# Fitting a nanobody to a YqcC-like protein

A glutamate projects from a helix of the target, a YqcC-like domain-containing protein from Orbaceae, and meets both the framework and the binding loops (CDRs) of a nanobody. The rest of the site mixes aromatic, aliphatic and polar side chains on helices and loops.

Target sequence: MNNFNQQFSQLLNDIEQEMQRIGLWQVVPPKPDAFLSEQPFAIDTMHSYQWLQWIFLPRMRAIIDANGDIPRNFSLHPYFEECLKEDMQVIIFLQLIKKLDELVKA

Starting nanobody: EVQVVESGGGLVQPGGSLRLSCAASGFTSSFRHVLIGWYRQAPGNQHERVAIIKPIDITKYPDSVKGRFTISRDNAKNTGYLQMNSLKSEDTAVYYCATLIVDGGFVLERYWGQGTQVTVSS

All structures and binding effects here are computed rather than measured, and they may be mistaken. Residues are numbered sequentially along each chain, without an antibody scheme, which makes that target glutamate Glu82. Every change is made in the nanobody, and each design is compared with the baseline, the best design so far.

## The Gln39 loop and the Glu82 helix

Is it fair to say that changing histidine 33 to asparagine beats the baseline? No, predicted binding is on par. In CDR1, His33 lies against the target's Gln39 and hydrogen-bonds to it, and Asn33 does both as well. An amide can apparently stand in for the polar ring. The baseline keeps histidine.

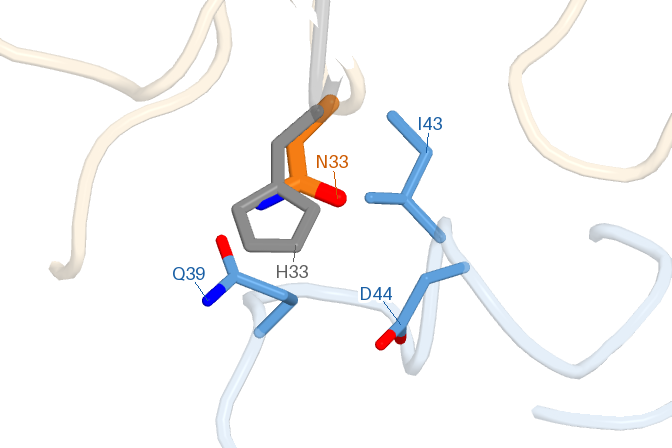
Histidine 33 to asparagine beside the target's Gln39, Ile43 and Asp44, with the old side chain gray, the new one orange and target residues blue. The close-ups each come from a single predicted structure, whose polar contacts are dashed; the text follows the consensus of the predictions, so the two can differ.

What happens to predicted affinity on changing leucine 35 to arginine, leucine 100 to histidine, glycine 104 to aspartate and glycine 105 to glutamate? It falls sharply, and no reliable complex emerges. Leu35 in CDR1 rests on the target's Ile43 and Leu100 in CDR3 on its Glu82, while the CDR3 glycines make no lasting contact. Replacing greasy contacts with polar groups may hurt, as may adding negative charge near an acidic site, but no single change can be blamed.

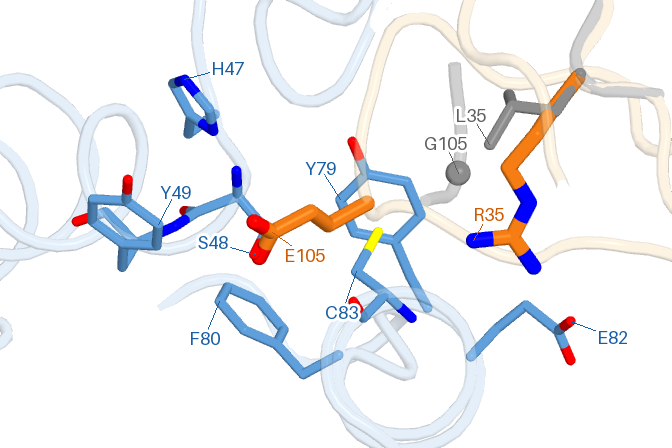
Leucine 35 to arginine and glycine 105 to glutamate, overlaid on the baseline pose, with the target's His47, Tyr79 and Glu82.

True or false: changing arginine 110 to tryptophan alters binding very little? False, as predicted binding deteriorates badly. Arg110 in CDR3 forms a salt bridge with the target's Glu82, and with tryptophan the nanobody cannot be placed with confidence. The bulky, neutral ring offers the carboxylate no countercharge, which is a plausible cause.

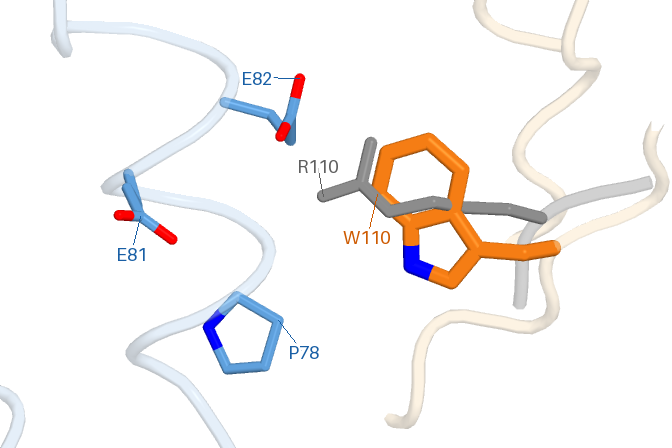
Arginine 110 to tryptophan near the target's Pro78, Glu81 and Glu82.

## Around Ser75 and His47

Is binding tighter or looser after changing valine 107 to threonine? Neither, really, by the prediction. Both side chains only graze the target's Ser75 from CDR3. They are similar in shape, and the new hydroxyl finds no steady partner, so valine stays.

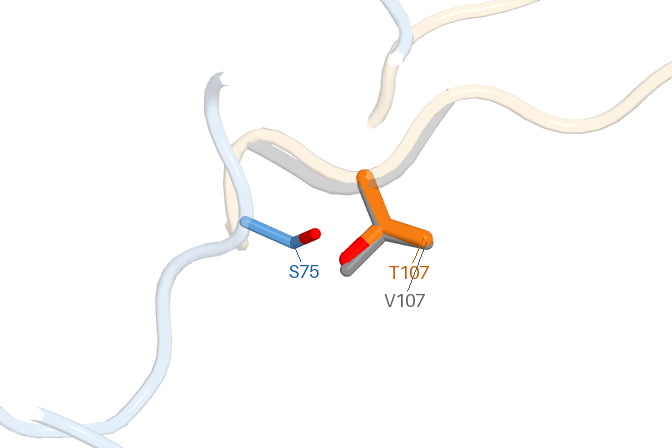
Valine 107 to threonine next to the target's Ser75.

Does changing isoleucine 58 to leucine outperform the baseline? No, the two are level in modelled binding. Either isomer leans on the target's His47 from CDR2, suggesting that this contact cares little where the side chain branches. Isoleucine is retained.

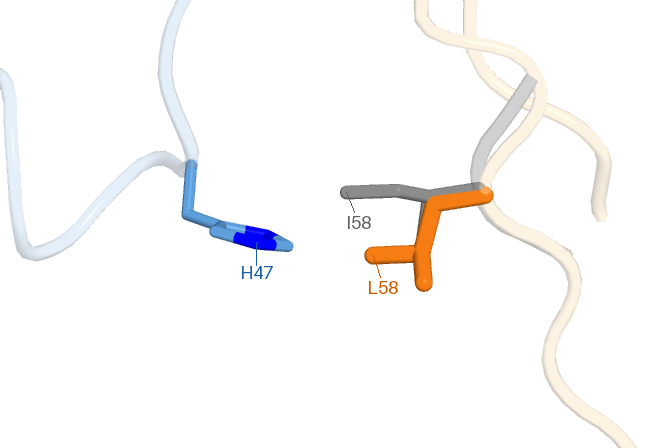
Isoleucine 58 to leucine beside the target's His47.

## The Trp51 patch and the Ile43 loop

How does predicted affinity respond to changing phenylalanine 106 to serine? It falls. From CDR3, Phe106 nestles against the target's Pro40, Phe41, Trp51 and Phe74, a nonpolar patch built of rings. Of these, small, polar serine reaches only Phe41, and the lost packing probably explains the decline.

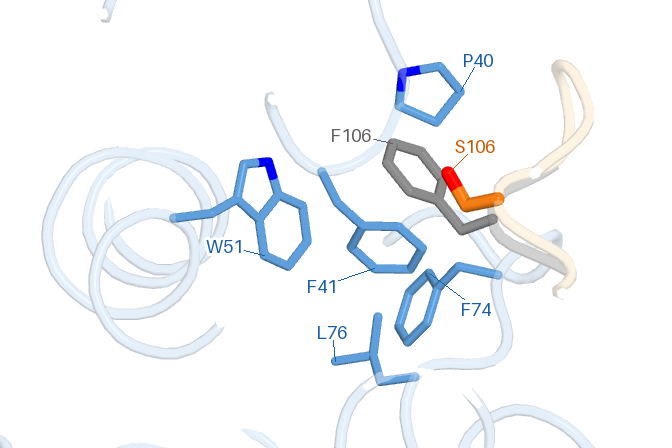
Phenylalanine 106 to serine among the target's Pro40, Phe41, Trp51 and Phe74.

Is it true that changing leucine 35 to phenylalanine makes little difference? It is, as far as predicted binding goes. The ring preserves the CDR1 contact with the target's Ile43 and also reaches its Tyr79. An extra contact does not always bring a gain, and the baseline keeps leucine.

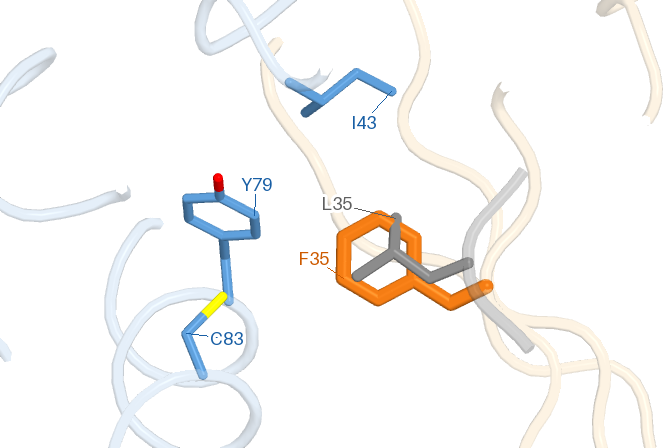
Leucine 35 to phenylalanine with the target's Ile43, Tyr79 and Cys83.

Tighter or looser after changing proline 55 to glycine, phenylalanine 106 to valine and arginine 110 to tryptophan? Much looser in the prediction, with no dependable binding mode. The design replaces a CDR2 proline that touches the target's Ile43, the ring on its Trp51 patch and the charge paired with its Glu82. Trp110 is very harmful alone, so this says little about the other two changes.

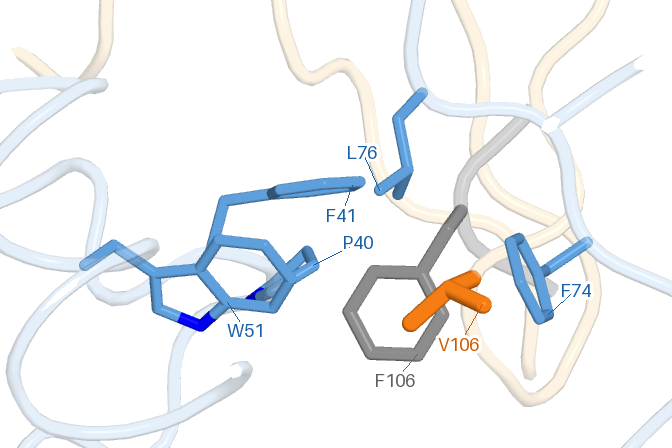
Phenylalanine 106 to valine facing the target's Phe41, Trp51 and Phe74.

Does the nanobody do better on changing leucine 35 to threonine, isoleucine 56 to phenylalanine, isoleucine 58 to valine and phenylalanine 106 to tyrosine? No, it is predicted to bind far worse, and its position becomes uncertain. In the baseline, these positions meet the target's Ile43, Asp44 and Thr45, His47, and Trp51 patch, respectively. Tyrosine's hydroxyl may sit poorly among nonpolar rings, or the smaller residues at 35 and 58 may leave gaps, but the effects cannot be separated.

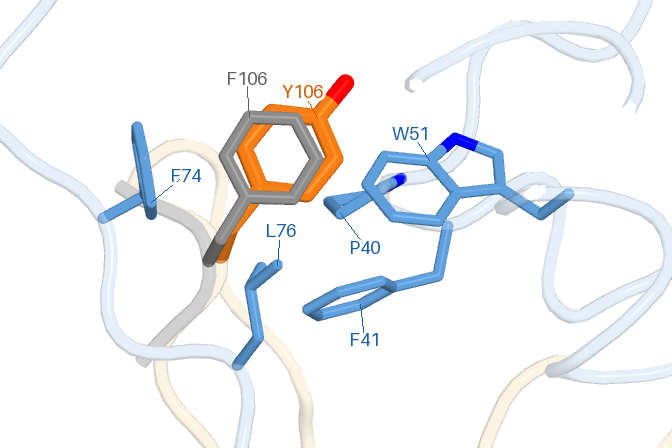
Phenylalanine 106 to tyrosine with the target's Pro40, Phe41, Trp51 and Phe74.

Where does predicted affinity go on changing lysine 54 to methionine, proline 55 to tyrosine and lysine 60 to leucine? It drops steeply, leaving no trustworthy complex. In CDR2, Lys54 only brushes the target, Pro55 rests on its Ile43, and Lys60 hydrogen-bonds to the backbone of its Cys83. A leucine side chain cannot make that bond, and tyrosine may be too bulky at 55, though neither idea is tested alone.

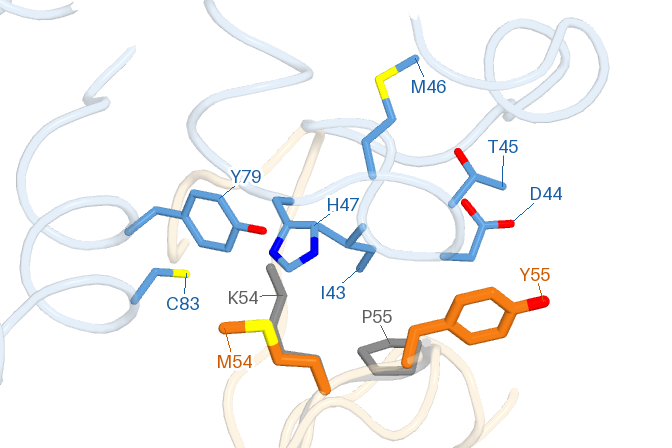
Proline 55 to tyrosine and lysine 54 to methionine, overlaid on the baseline pose, with the target's Ile43, His47, Tyr79 and Cys83.

True or false: binding hardly moves on changing histidine 33 to leucine, valine 102 to serine, aspartate 103 to phenylalanine and valine 107 to leucine? False, for modelled binding is far weaker and the fit is unresolved. Leucine cannot reproduce His33's hydrogen bond to the target's Gln39, and serine seems a poor substitute for CDR3's Val102 against the target's Pro40 and Phe41. Positions 103 and 107 have little contact to lose, although their larger replacements could also interfere.

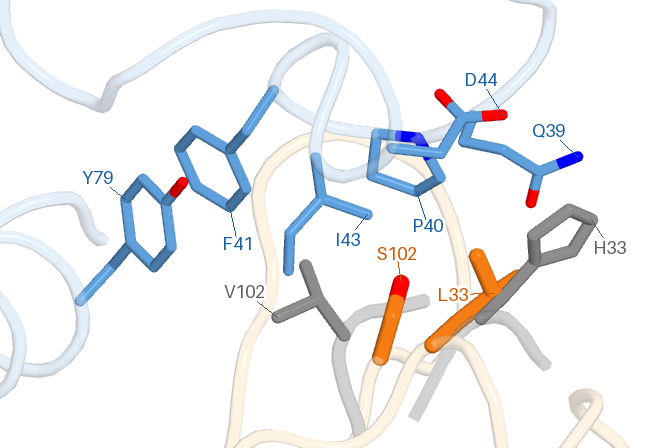
Histidine 33 to leucine and valine 102 to serine along the target's Gln39, Pro40, Phe41 and Ile43.

Does changing phenylalanine 106 to isoleucine tighten or loosen binding? It loosens predicted binding greatly, and no convincing arrangement remains. Isoleucine is hydrophobic too, so the target's Phe41, Trp51 and Phe74 seem to care about shape, preferring a flat ring to a branched chain. The contacts do not explain why isoleucine fares worse than serine.

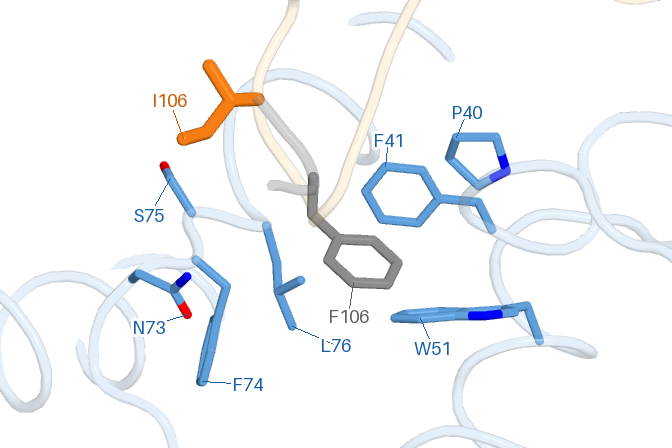
Phenylalanine 106 to isoleucine amid the target's Phe41, Trp51, Phe74 and Leu76.

## Along the loop from Glu38 to His47

Is it fair to say that changing proline 55 to glutamine, isoleucine 56 to phenylalanine and glycine 104 to glutamine beats the baseline? Yes, predicted binding improves, and this design becomes the baseline. Gln55 still touches the target's Ile43 and adds hydrogen bonds to its Met46 backbone and Tyr79. The new ring at 56 covers the target's Asp44 and Thr45, as isoleucine does, and extends over Met46 and His47. Where glycine has no steady partner, Gln104 meets the target's Pro40 and hydrogen-bonds to its Glu38 backbone.

The effects spread. Lys54 takes over from Lys60 in bonding to the target's Cys83 backbone, Val102 reaches its Tyr79, Phe106 forms a backbone-to-backbone hydrogen bond with its Ser75, and Ile58 leaves its His47. Loops often expose backbone groups that a long amide side chain can satisfy, which may help here, but the credit belongs to the changes as a set.

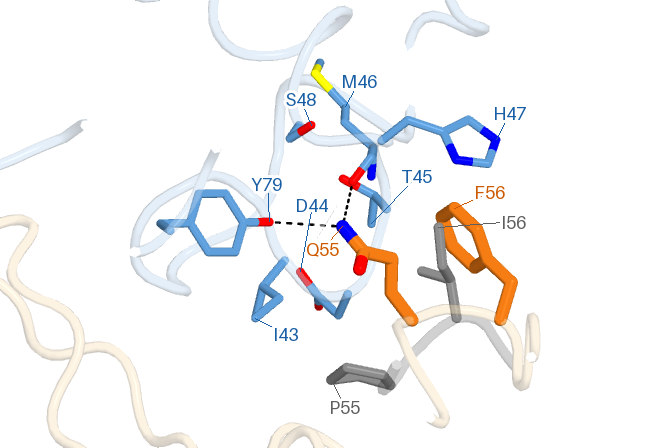
Isoleucine 56 to phenylalanine and proline 55 to glutamine with the target's Ile43 through Ser48 and Tyr79.

What becomes of predicted affinity on changing leucine 100 to phenylalanine, valine 102 to proline, aspartate 103 to threonine and valine 107 to threonine? It rises, and all four CDR3 changes enter the baseline. Phe100 keeps the contact with the target's Glu82, and Pro102 holds its Pro40, Phe41 and Ile43 while giving up Tyr79. Thr107 settles onto the target's Phe74 and Ser75, position 103 still only skims its Pro40, and Phe106 slips off that proline.

These exchanges do not clearly explain the gain, especially as Thr107 alone is neutral in the starting design. Proline may stiffen the loop in a useful shape, and shedding aspartate's charge may suit an acidic site.

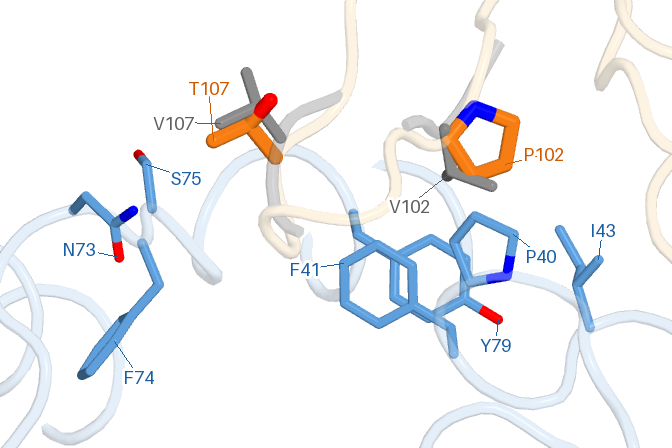
Valine 102 to proline and valine 107 to threonine with the target's Pro40, Phe41, Ile43, Phe74 and Ser75.

True or false: changing threonine 103 to arginine matters very little? True, as computed binding holds steady, and threonine stays. Threonine grazes the target's Pro40, and arginine only grazes Pro40 and Phe41. Nearby, Phe106 trades the target's Phe41 for the target's Phe56, Met60 and Phe74, and Leu108 loses the target's Pro78, with no evident net benefit.

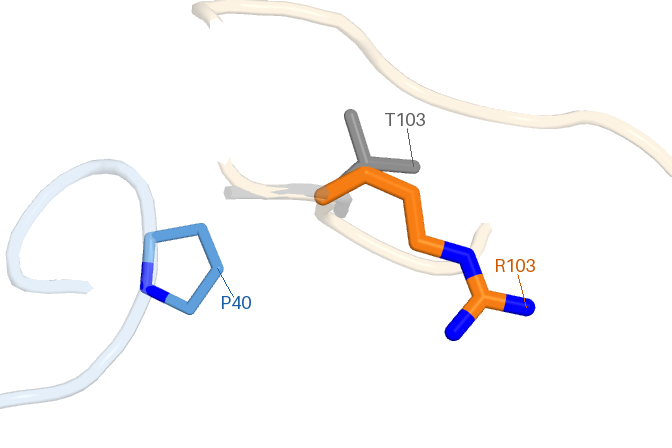
Threonine 103 to arginine near the target's Pro40.

## Across the site, from Glu82 to Trp51

Tighter or looser after changing isoleucine 52 to proline, phenylalanine 56 to leucine and threonine 107 to alanine? Far looser by prediction, with no well-defined complex. In the baseline, Ile52 presses on the target's Glu82, the ring at 56 spans its Asp44 through His47, and Thr107 meets its Phe74 and Ser75. Each replacement offers less surface, and proline may also distort CDR2, so there are several possible causes.

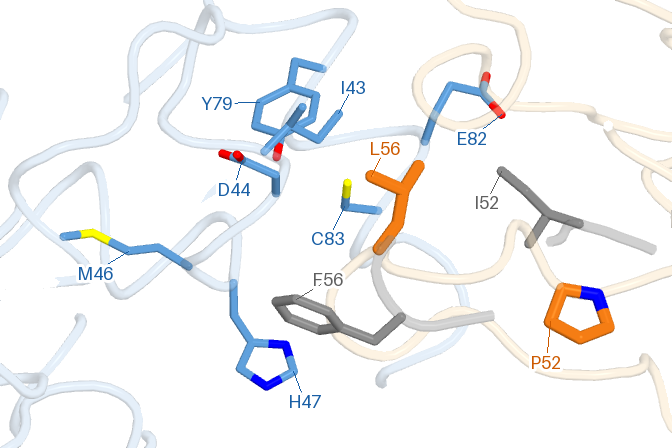
Phenylalanine 56 to leucine and isoleucine 52 to proline, overlaid on the baseline pose, with the target's Asp44, Met46, His47 and Glu82.

Does changing phenylalanine 100 to asparagine, glutamine 104 to phenylalanine, threonine 107 to valine and leucine 108 to tyrosine outperform the baseline? No, expected binding is much poorer. Asn100 scarcely reaches the target's Glu82, and Val107 retains only glancing contacts. Phe104 lies on the target's Gln39 and Pro40 but loses the hydrogen bond to its Glu38, while Tyr108 adds the target's Glu82 to contacts with Pro78 and Tyr79.

Elsewhere, Gln55 loses its bond to the target's Met46, Pro102 leaves the target's Pro40, and Phe106 shifts away from the target's Phe41, as it does with Arg103. The new packing apparently cannot repay the lost hydrogen bonds and looser contacts.

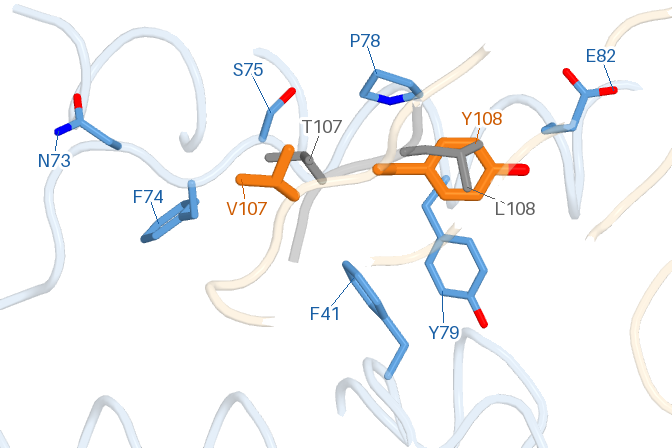
Leucine 108 to tyrosine and threonine 107 to valine with the target's Phe74, Ser75, Pro78, Tyr79 and Glu82.

How does predicted affinity move on changing phenylalanine 56 to tyrosine, phenylalanine 106 to methionine and leucine 108 to proline? It plunges, and the nanobody has no reliable placement. The design adds a hydroxyl to the ring covering the target's Asp44 through His47, removes the ring touching its Phe41 and Trp51, and replaces the leucine on its Pro78 and Tyr79. Proline might also disturb the nearby backbone bond to the target's Ser75, but any of the three changes could be responsible.

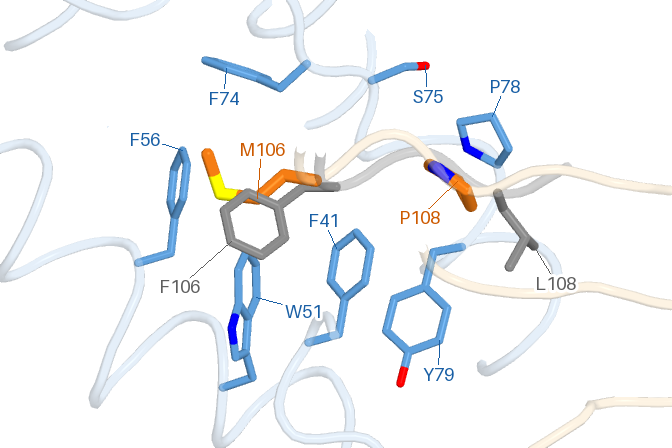
Phenylalanine 106 to methionine and leucine 108 to proline with the target's Phe41, Trp51, Pro78 and Tyr79.

Is it true that changing phenylalanine 106 to tryptophan has little effect? No, predicted binding improves greatly, and the change is kept. Tryptophan preserves the contacts with the target's Phe41 and Trp51 and the backbone bond to its Ser75, while also reaching the target's Phe56, Met60 and Phe74. Thr107 loses its contact with the target's Ser75. In the preceding designs, phenylalanine reaches the target's Phe56 and Met60 only when it leaves Phe41. The larger indole touches both sides at once, which probably explains why this lone change does so much.

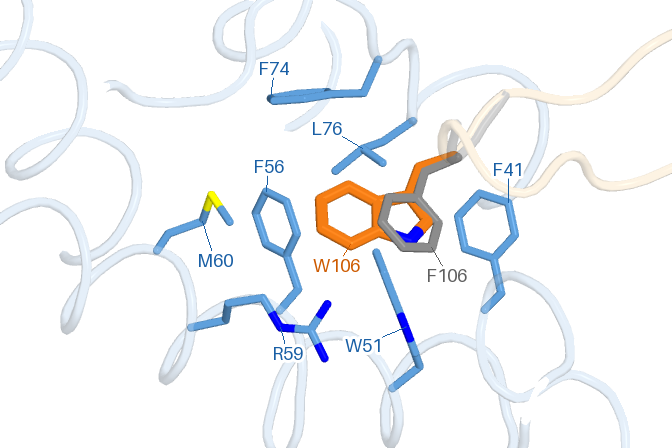
Phenylalanine 106 to tryptophan among the target's Phe41, Trp51, Phe56, Met60 and Phe74.

## The whole interface

The Trp106 design is the best overall, with a confidently modelled interface and far better predicted binding than the start. It also carries Gln55, Phe56, Phe100, Pro102, Thr103, Gln104 and Thr107.

Final nanobody: EVQVVESGGGLVQPGGSLRLSCAASGFTSSFRHVLIGWYRQAPGNQHERVAIIKQFDITKYPDSVKGRFTISRDNAKNTGYLQMNSLKSEDTAVYYCATFIPTQGWTLERYWGQGTQVTVSS

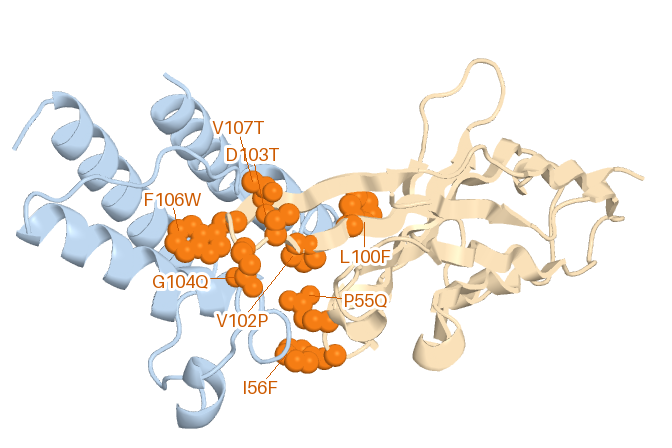
The final complex, with the target pale blue, the nanobody pale orange and side chains that differ from the start as orange spheres.

The predictions most clearly favor tryptophan at nanobody position 106, spanning the target's nonpolar patch around Trp51. Along the target's loop from Glu38 to His47, they favor glutamines at 55 and 104 that bond to backbone, phenylalanine at 56 and proline at 102, although the evidence for these comes from grouped changes. Position 33 accepts histidine or asparagine as a partner for the target's Gln39.

Around the target's Glu82, the favored design keeps a hydrogen bond from framework Tyr39, a salt bridge from framework Arg49, and nonpolar packing from Ile52 and Phe100, though the framework pair is never varied. Nearby, Leu108 covers the target's Pro78 and Tyr79, and Lys54 bonds to its Cys83 backbone.

The predictions argue against serine or isoleucine at 106, and against tryptophan in place of Arg110, even though that arginine's starting salt bridge is not among the final contacts. They tolerate the single swaps tried at 35, 58, 103 and 107 without rewarding them, and they strongly disfavor combinations that strip away established hydrogen bonds or packing at several positions at once.